Interviewer: The starting design is a nanobody against an AraC/XylS-type helix-turn-helix domain protein from Gammaproteobacteria.

The target sequence is: MSSKLSGVLSEDQVHLEPDLNLLRLAKQVGEPAQYVSQTLSQQLDTNFFDFINRARVEAAKALLTNTVDSVLDIAYATGFNWRSSFYKAFRHYTNQTPSQYRNA

The nanobody sequence is: QVQLVESGGGLVQAGDSLRLACAASGITFNPYQMGWFRQAPGKEREYIARIIRRRNTTYYADSVKGRYTISRDNAKNTAYLQMNSLKPEDTANYYCAAFYILDSYSGGLVRAYWGQGTQVTVSS

Backbone model:
């Protein structure tokens, strides 16, 4: 099960989809949502929001380093719909703003 | 070299419909996502509609849900935005975007390409 969850990030890039939720993730891996949630908590020591937002922020870090795209455009490219949610997630996982990260 | 060209904008009356088109060229592969965004004067660019390559799944911002329909024609590398029941609040510069995964091996290097925009003005 945990390998299926890692596979949908690396192979299908599901974390880049806007408005992804647990039901859609479960459908993508072909398992019941309760089982997916249980696997995240028990085997991966995480939850749905952390699992997806961590992957989104990793993709955003790569764009910040490798492109000159604006921070807002990077947020859209990595599955966020709002600048505020992107900044909150980015600071949560990196302790930096996107601009600080790009300039470091 | 990817280029996106929007068309179909113009001046219309409240309640009218418009259809925007976004033609992509220089693309060897279909993008994993295309979307429409808009920017009104003095505001940030906002998301309005996206379509995902896998199963053509569509997403809409609440402000346009039920009035706008995004679609794509993969044979023509073109995305469309059908806008119905237009309101003065819909006045903005409308941009299309295409999102590519350049390296799927390790979480992906993503590239976003943006068009130059097409103006939609809705008078009351």
């Amino acid at each position: 099960m945990s390998s299926k969850l890692s596979g949908v990030l690396s192979e299908d890039q599901v974390h880049l989809e806007p408005d992804l939720n647990l039901l859609r993730l479960a459908k993508q891996v072909g398992e019941p949502a309760q089982y997916v949630s249980q696997t995240l908590s028990q085997q991966l020591d995480t939850n749905f929001f952390d699992f997806i937002n961590r992957a989104r922020v990793e993709a955003a870090k790569a764009l910040l380093t490798n492109t000159v795209d604006s921070v807002l455009d990077i947020a859209y490219a990595t599955g966020f719909n709002w600048r505020s949610s992107f900044y909150k997630a980015f600071r949560h996982y990196t302790n930096q703003t996107p601009s600080q990260y790009r300039n470091a | 070299q990817v280029q996106l060209v929007e068309s179909g904008g113009g001046l219309v009356q409240a309640g009218d419909s418009l259809r925007l088109a976004c033609a992509a060229s220089g693309i060897t592969f279909n993008p994993y996502q295309m979307g429409w965004f808009r920017q009104a004067p003095g505001k940030e660019r906002e998301y309005i509609a996206r379509i995902i390559r896998r199963r053509n799944t569509t997403y809409y911002a609440d402000s346009v849900k039920g009035r706008y329909t995004i679609s794509r024609d993969n044979a023509k590398n073109t995305a469309y935005l059908q806008m119905n029941s237009l309101k003065p609040e819909d006045t903005a510069n409308y941009y299309c975007a295409a999102f590519y995964i350049l390296d799927s091996y390790s979480g992906g290097l993503v590239r976003a390409y943006w068009g130059q925009g097409t103006q939609v003005t809705v008078s009351s």

How does it sit?

Designer: Numbering each chain sequentially, its framework meets a target helix carrying Leu72, Asp73 and Tyr76, while its CDR loops reach the stretch from Gln13 to Asp19. All structures and outcomes here are computed, not measured.

Interviewer: Take a mutant with leucine in place of Ile101 and asparagine in place of Gly108, both in CDR3.

Designer: Ile101 rests against the target's Gln13, which Gly108 only grazes. The pair is predicted to leave stability essentially unchanged, so the starting design remains the parent, our running best. Leucine keeps the Gln13 contact, and asparagine merely brushes the target.

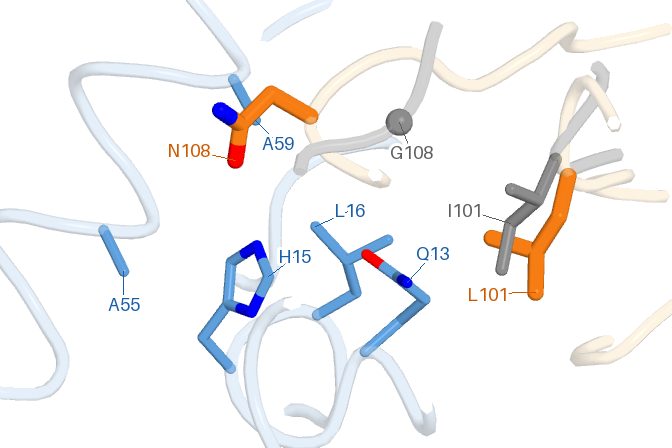
Leucine and asparagine in place of Ile101 and Gly108 near target Gln13, His15 and Ala59, with old side chains gray, new ones orange and target residues blue. Only one of the repeated predictions is pictured each time, with dashes for its possible hydrogen bonds; a bond that most other predictions lack is treated as absent in the text.

Interviewer: What about leucine in place of Tyr59, in CDR2, with lysine in place of Ile101?

Designer: Tyr59 hydrogen-bonds to the target's Glu17 and Arg24 and touches Pro18 and Asp19; Ile101 meets Gln13. This mutant is predicted to stabilize the complex greatly and becomes the parent. Leu59 retains just Pro18. Lys101 lies along Gln13 and Leu16, hydrogen-bonds to the Asp12 backbone and forms a salt bridge with Glu17. A positive charge plausibly suits this acidic stretch, though the two changes share the credit.

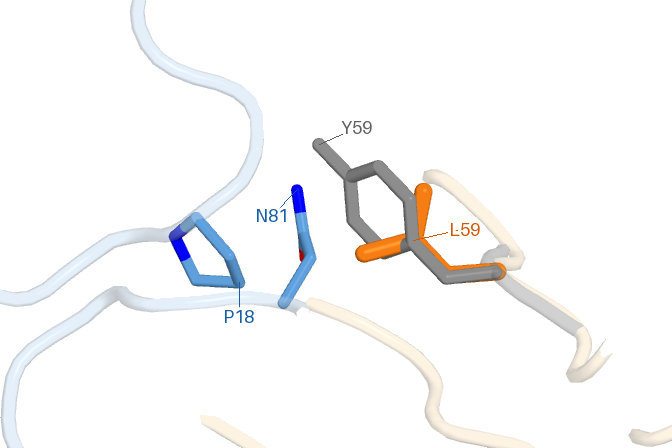
Leucine in place of Tyr59 by target Pro18 and Asn81, with the old binder laid onto the new pose.

Interviewer: And proline in place of Leu109, in CDR3?

Designer: Leu109 skims the target's Ala62, Leu63 and Asn66. Proline is predicted to stabilize the complex and is carried forward. Its ring settles against Leu63, probably adding nonpolar contact while stiffening the loop.

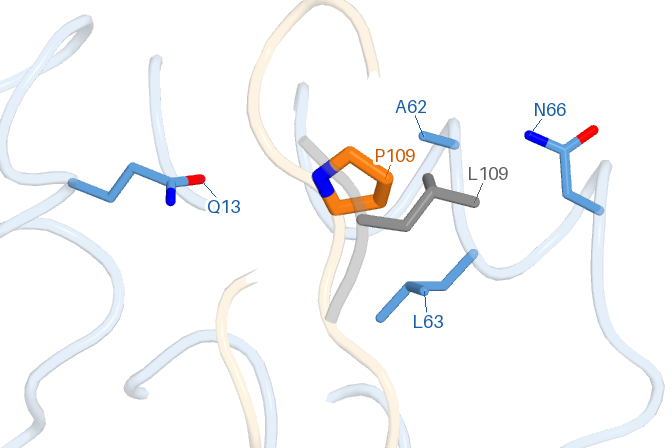
Proline in place of Leu109 near target Ala62, Leu63 and Asn66.

Interviewer: Suppose we put tyrosine in place of Leu59.

Designer: Leu59 leans on the target's Pro18. Restoring tyrosine is predicted to destabilize the complex severely, so leucine stays. No reliable binding arrangement emerges, leaving no contacts to interpret. The ring that fitted the starting design may be too bulky for the present interface.

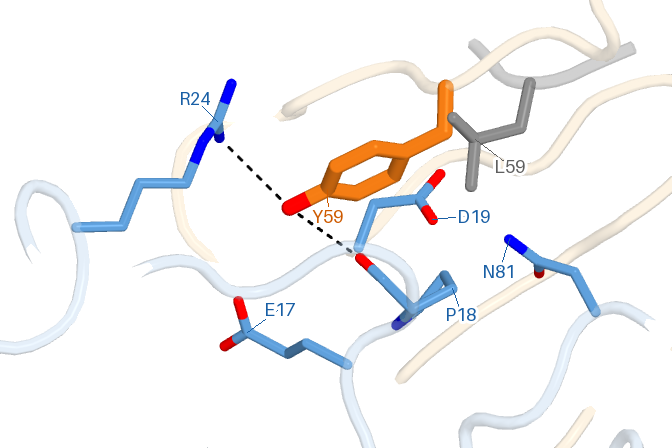
Tyrosine in place of Leu59, with target Glu17, Pro18, Asp19 and Arg24.

Interviewer: How about tryptophan in place of Tyr32, in CDR1?

Designer: Tyr32 touches the target's Leu16 and hydrogen-bonds to the Ala77 backbone. A large destabilization is predicted, and the parent stands. Tryptophan spreads across Leu16, Glu17 and Pro18 but lacks that hydrogen bond, and the binder's Gln33, Lys101 and Val110 each lose a contact. The larger ring seems to crowd its neighbors.

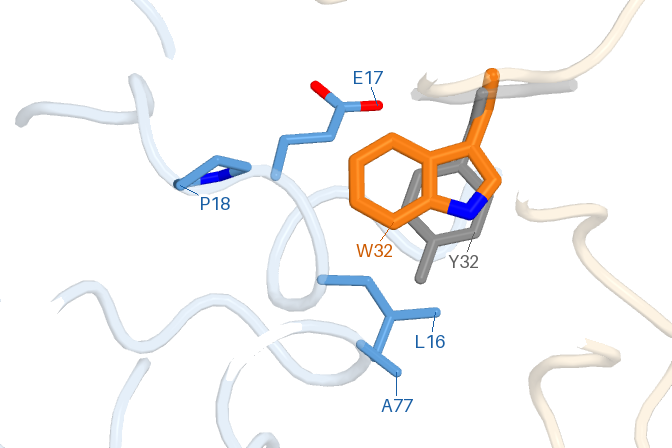
Tryptophan in place of Tyr32 beside target Leu16, Glu17, Pro18 and Ala77.

Interviewer: What happens with proline in place of Ile52, in CDR2?

Designer: Ile52 covers the target's Pro18 and Asp19. Proline is predicted to destabilize the complex greatly and is dropped. It hardly reaches Asp19, the nanobody shifts, and its Arg54 loses a salt bridge to Glu17. Proline's shorter reach and constrained backbone may both disturb CDR2.

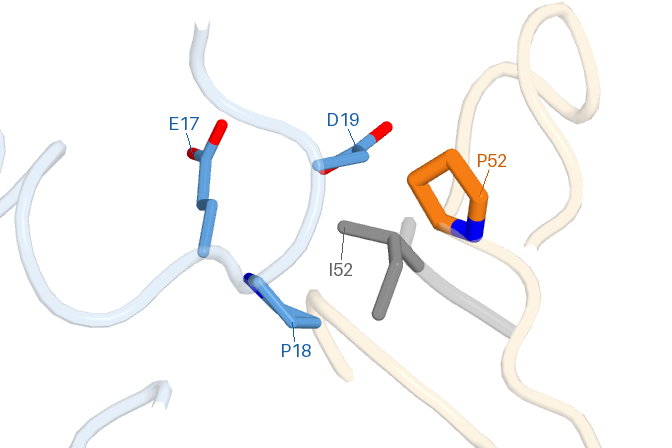
Proline in place of Ile52 near target Glu17, Pro18 and Asp19.

Interviewer: Consider isoleucine in place of Lys101, with proline in place of Ser106, in CDR3.

Designer: Lys101 engages the target's Asp12, Gln13, Leu16 and Glu17, while Ser106 has no lasting partner. Together the changes are predicted to destabilize the complex sharply, so neither is kept. Isoleucine retains only Gln13, and proline just brushes Ser10. Losing lysine's salt bridge and hydrogen bond is a likely cause, although the proline could contribute.

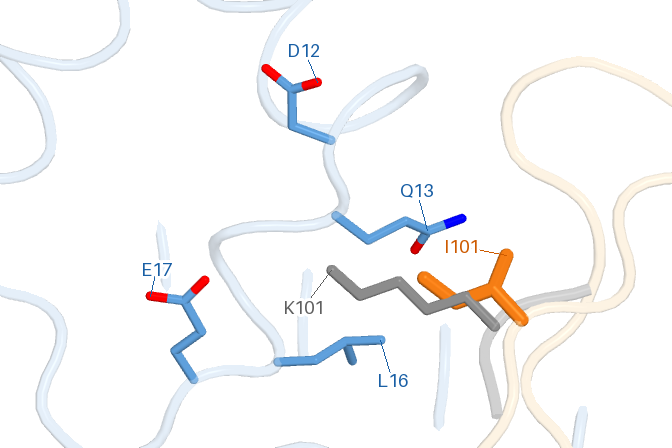
Isoleucine in place of Lys101, with target Asp12, Gln13, Leu16 and Glu17.

Interviewer: And aspartate in place of Tyr32?

Designer: That removes the ring touching the target's Leu16 and the hydroxyl bonded to the Ala77 backbone. The change is predicted to stabilize the complex, giving a new parent. Asp32 makes no steady contact itself, but the binder's Gln33 switches its hydrogen bond from the backbone of Tyr76 to that of Leu16, and Arg45 gains one to Tyr76. Given the tryptophan result, less bulk here may let the neighbors settle.

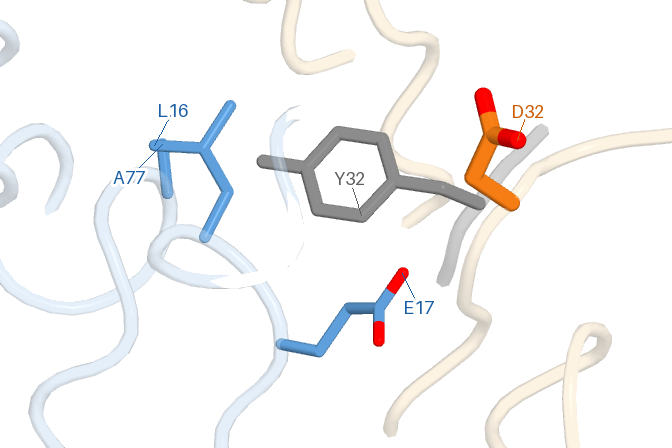
Aspartate in place of Tyr32 near target Leu16, Glu17 and Ala77.

Interviewer: What does valine in place of Ala112, in CDR3, do?

Designer: Ala112 sits just within reach of the target's Ala77. Valine is predicted to destabilize the complex, so alanine remains. It makes fuller contact with Ala77, and the contacts don't explain the loss.

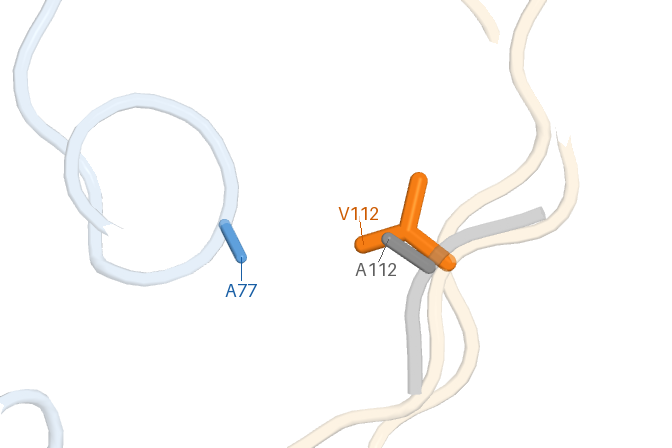
Valine in place of Ala112 beside target Ala77.

Interviewer: Take glutamate in place of Thr57, in CDR2, with isoleucine in place of Leu102, in CDR3.

Designer: Thr57 hydrogen-bonds to the target's Asp19, and Leu102's backbone to Gln13. The prediction is a large destabilization, and the parent is retained. Glu57 forms a salt bridge with Arg24, but Ile102 loses hold of the target and the binder's Arg55 loses its bridge to Asp19. An acid near Asp19 may be unwelcome, though either change could be responsible.

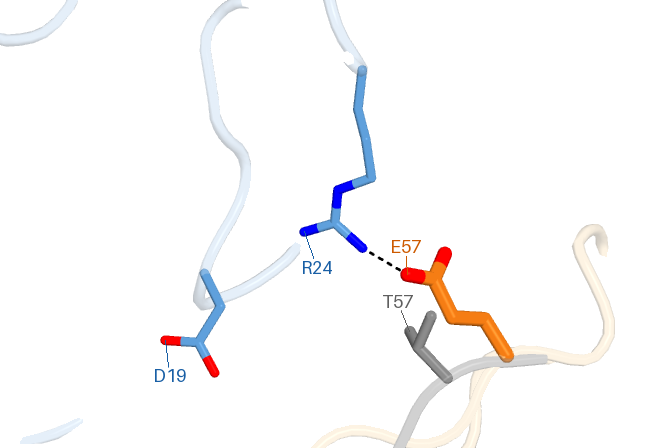
Glutamate in place of Thr57, with target Asp19 and Arg24.

Interviewer: How does tryptophan in place of Gly108 fare?

Designer: Gly108 now grazes the target's Leu63. Tryptophan is predicted to leave stability about the same, and it isn't adopted. It lies against Leu63 and Thr67, and the binder's Gly107 backbone gains a hydrogen bond to Asn66. This spot seems to tolerate bulk without rewarding it.

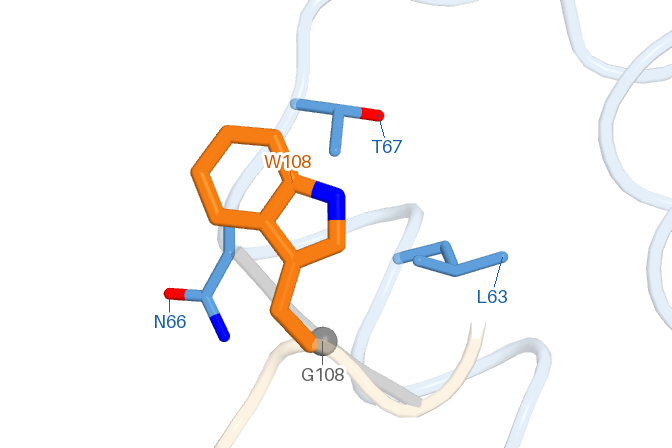
Tryptophan in place of Gly108 near target Leu63, Asn66 and Thr67.

Interviewer: And leucine in place of Ile52?

Designer: Ile52 still rests on the target's Pro18 and Asp19. Leucine is predicted to destabilize the complex greatly, so isoleucine stays. Both contacts survive, but the binder's Arg54 leaves Asp12 and Glu17 for Asp19 and the like-charged Arg24, while Arg55 loses its bridge to Glu17. Isoleucine's particular branching may help position those arginines.

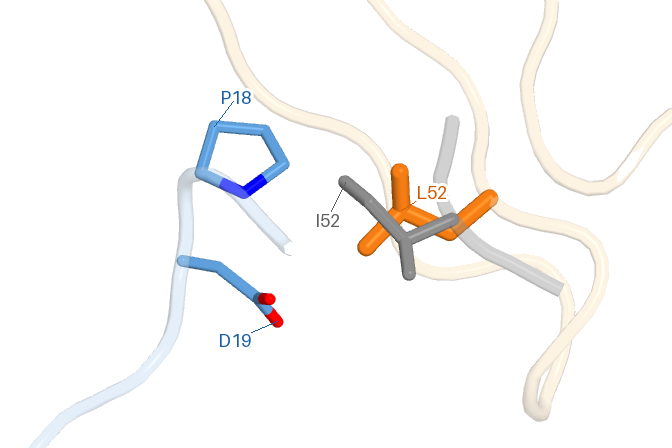
Leucine in place of Ile52 beside target Pro18 and Asp19.

Interviewer: What about arginine in place of Ile52, with serine in place of Pro109?

Designer: Ile52 has those same partners, and Pro109 nestles against the target's Ala59 and Leu63. This mutant is predicted to destabilize the complex heavily and is set aside. Arg52 forms a salt bridge with Glu17 but approaches the positive Arg24, and the binder's Arg54 loses contacts with Asp12 and Glu17. Ser109 instead makes a backbone hydrogen bond to Gln13. Both positions give up nonpolar contacts, so either may contribute.

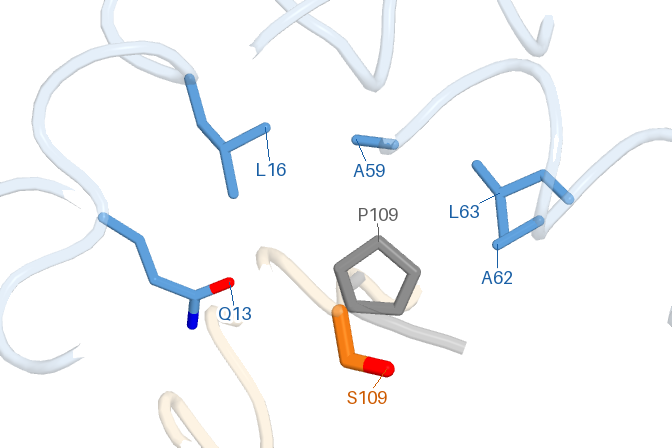
Serine in place of Pro109, with target Gln13, Ala59 and Leu63.

Interviewer: Suppose we have leucine in place of Arg54, in CDR2.

Designer: Arg54 forms a salt bridge with the target's Glu17, hydrogen-bonds to the Asp12 backbone and touches Gln28. A large destabilization is predicted, and arginine is kept. Leucine finds no steady partner, presumably lacking the necessary reach and charge, and the binder's Gln33 loses its bond to Leu16.

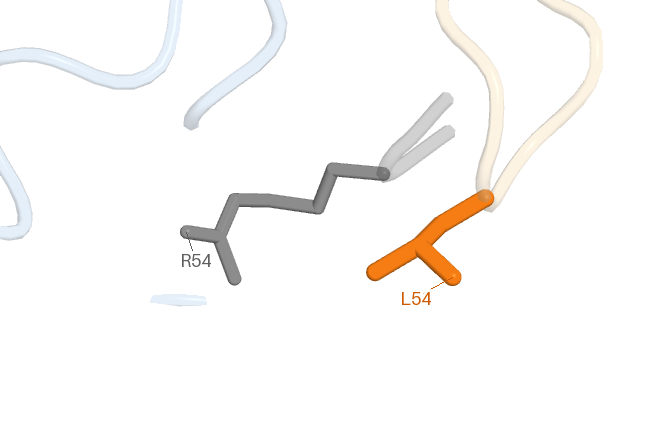
Leucine in place of Arg54, with the old binder laid onto the new pose and no target residue drawn.

Interviewer: And asparagine in place of its neighbor Arg55?

Designer: Arg55 forms salt bridges with the target's Glu17 and Asp19, while lying against Arg24. Asparagine is predicted to destabilize the complex severely, so the parent holds. It only skims Arg24, the nanobody shifts, and framework contacts with Leu72 and Tyr76 disappear. The two bridges apparently outweigh any repulsion from Arg24.

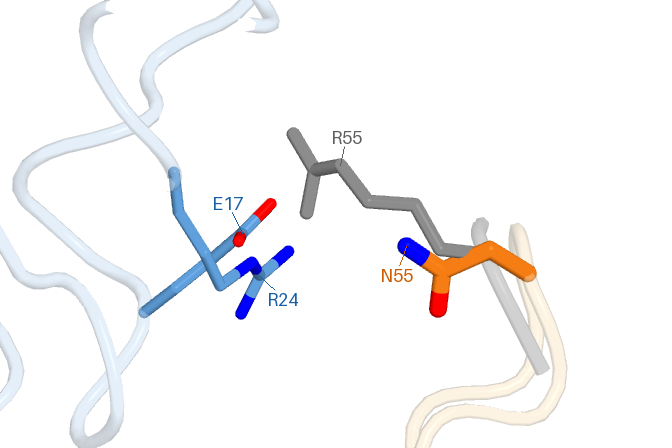
Asparagine in place of Arg55 near target Glu17 and Arg24, with the old binder laid onto the new pose.

Interviewer: What about leucine in place of Arg50, also in CDR2, with valine in place of Arg55?

Designer: Arg50 touches the target's Pro18 and hydrogen-bonds to Asn81 and the backbones of Tyr76 and Phe80; Arg55 bridges Glu17 and Asp19. The pair is predicted to destabilize the complex greatly and is discarded. The modelled nanobody finds no dependable position. Neither new side chain can make those polar bonds, but Arg50's share is uncertain, since replacing Arg55 alone is already costly.

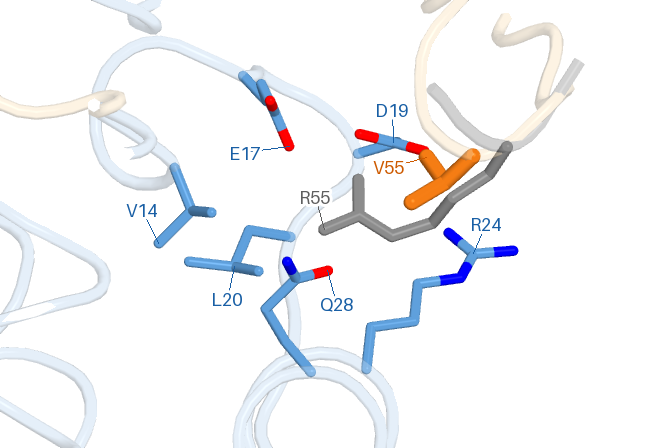
Valine in place of Arg55 near target Glu17, Asp19 and Arg24, with the mutant laid onto the parent's pose.

Interviewer: Which design is best overall?

Designer: The one combining aspartate in place of Tyr32, leucine in place of Tyr59, lysine in place of Ile101 and proline in place of Leu109. These changes are predicted to stabilize the complex greatly relative to the start, and the interface is modelled with confidence.

Its sequence is: QVQLVESGGGLVQAGDSLRLACAASGITFNPDQMGWFRQAPGKEREYIARIIRRRNTTLYADSVKGRYTISRDNAKNTAYLQMNSLKPEDTANYYCAAFYKLDSYSGGPVRAYWGQGTQVTVSS

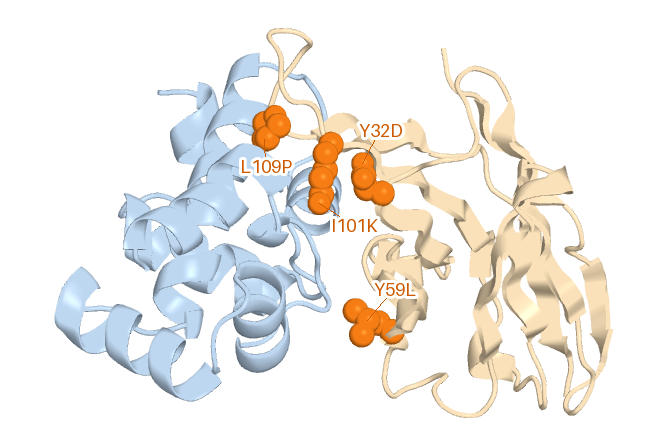
The whole final complex, with the target pale blue, the binder pale orange and side chains differing from the start as orange spheres.

Interviewer: So what does this target want from a binder?

Designer: The predictions favor long, positive side chains around the target's Glu17 and Asp19, supplied by the binder's Arg54, Arg55 and probably Lys101. They favor nonpolar shapes that fit closely: Ile52 and Leu59 over the target's Pro18 and Asp19, and Pro109 against its Ala59 and Leu63. Binder position 32 does best with the small aspartate.

The binder's Arg50, with its hydrogen bonds, and Thr57, bonded to Asp19, look worth keeping, though neither is changed alone. The framework's Phe37, Tyr47 and salt-bridging Glu44 and Arg45 hold the target's Tyr76, Arg83 and Asp73, but are untested.

The predictions argue against aromatic bulk at binder positions 32 and 59, valine at 112, uncharged replacements at 54 or 55, and even a swap as mild as leucine at 52. Extra contact alone, as with tryptophan at 108, need not bring a predicted gain.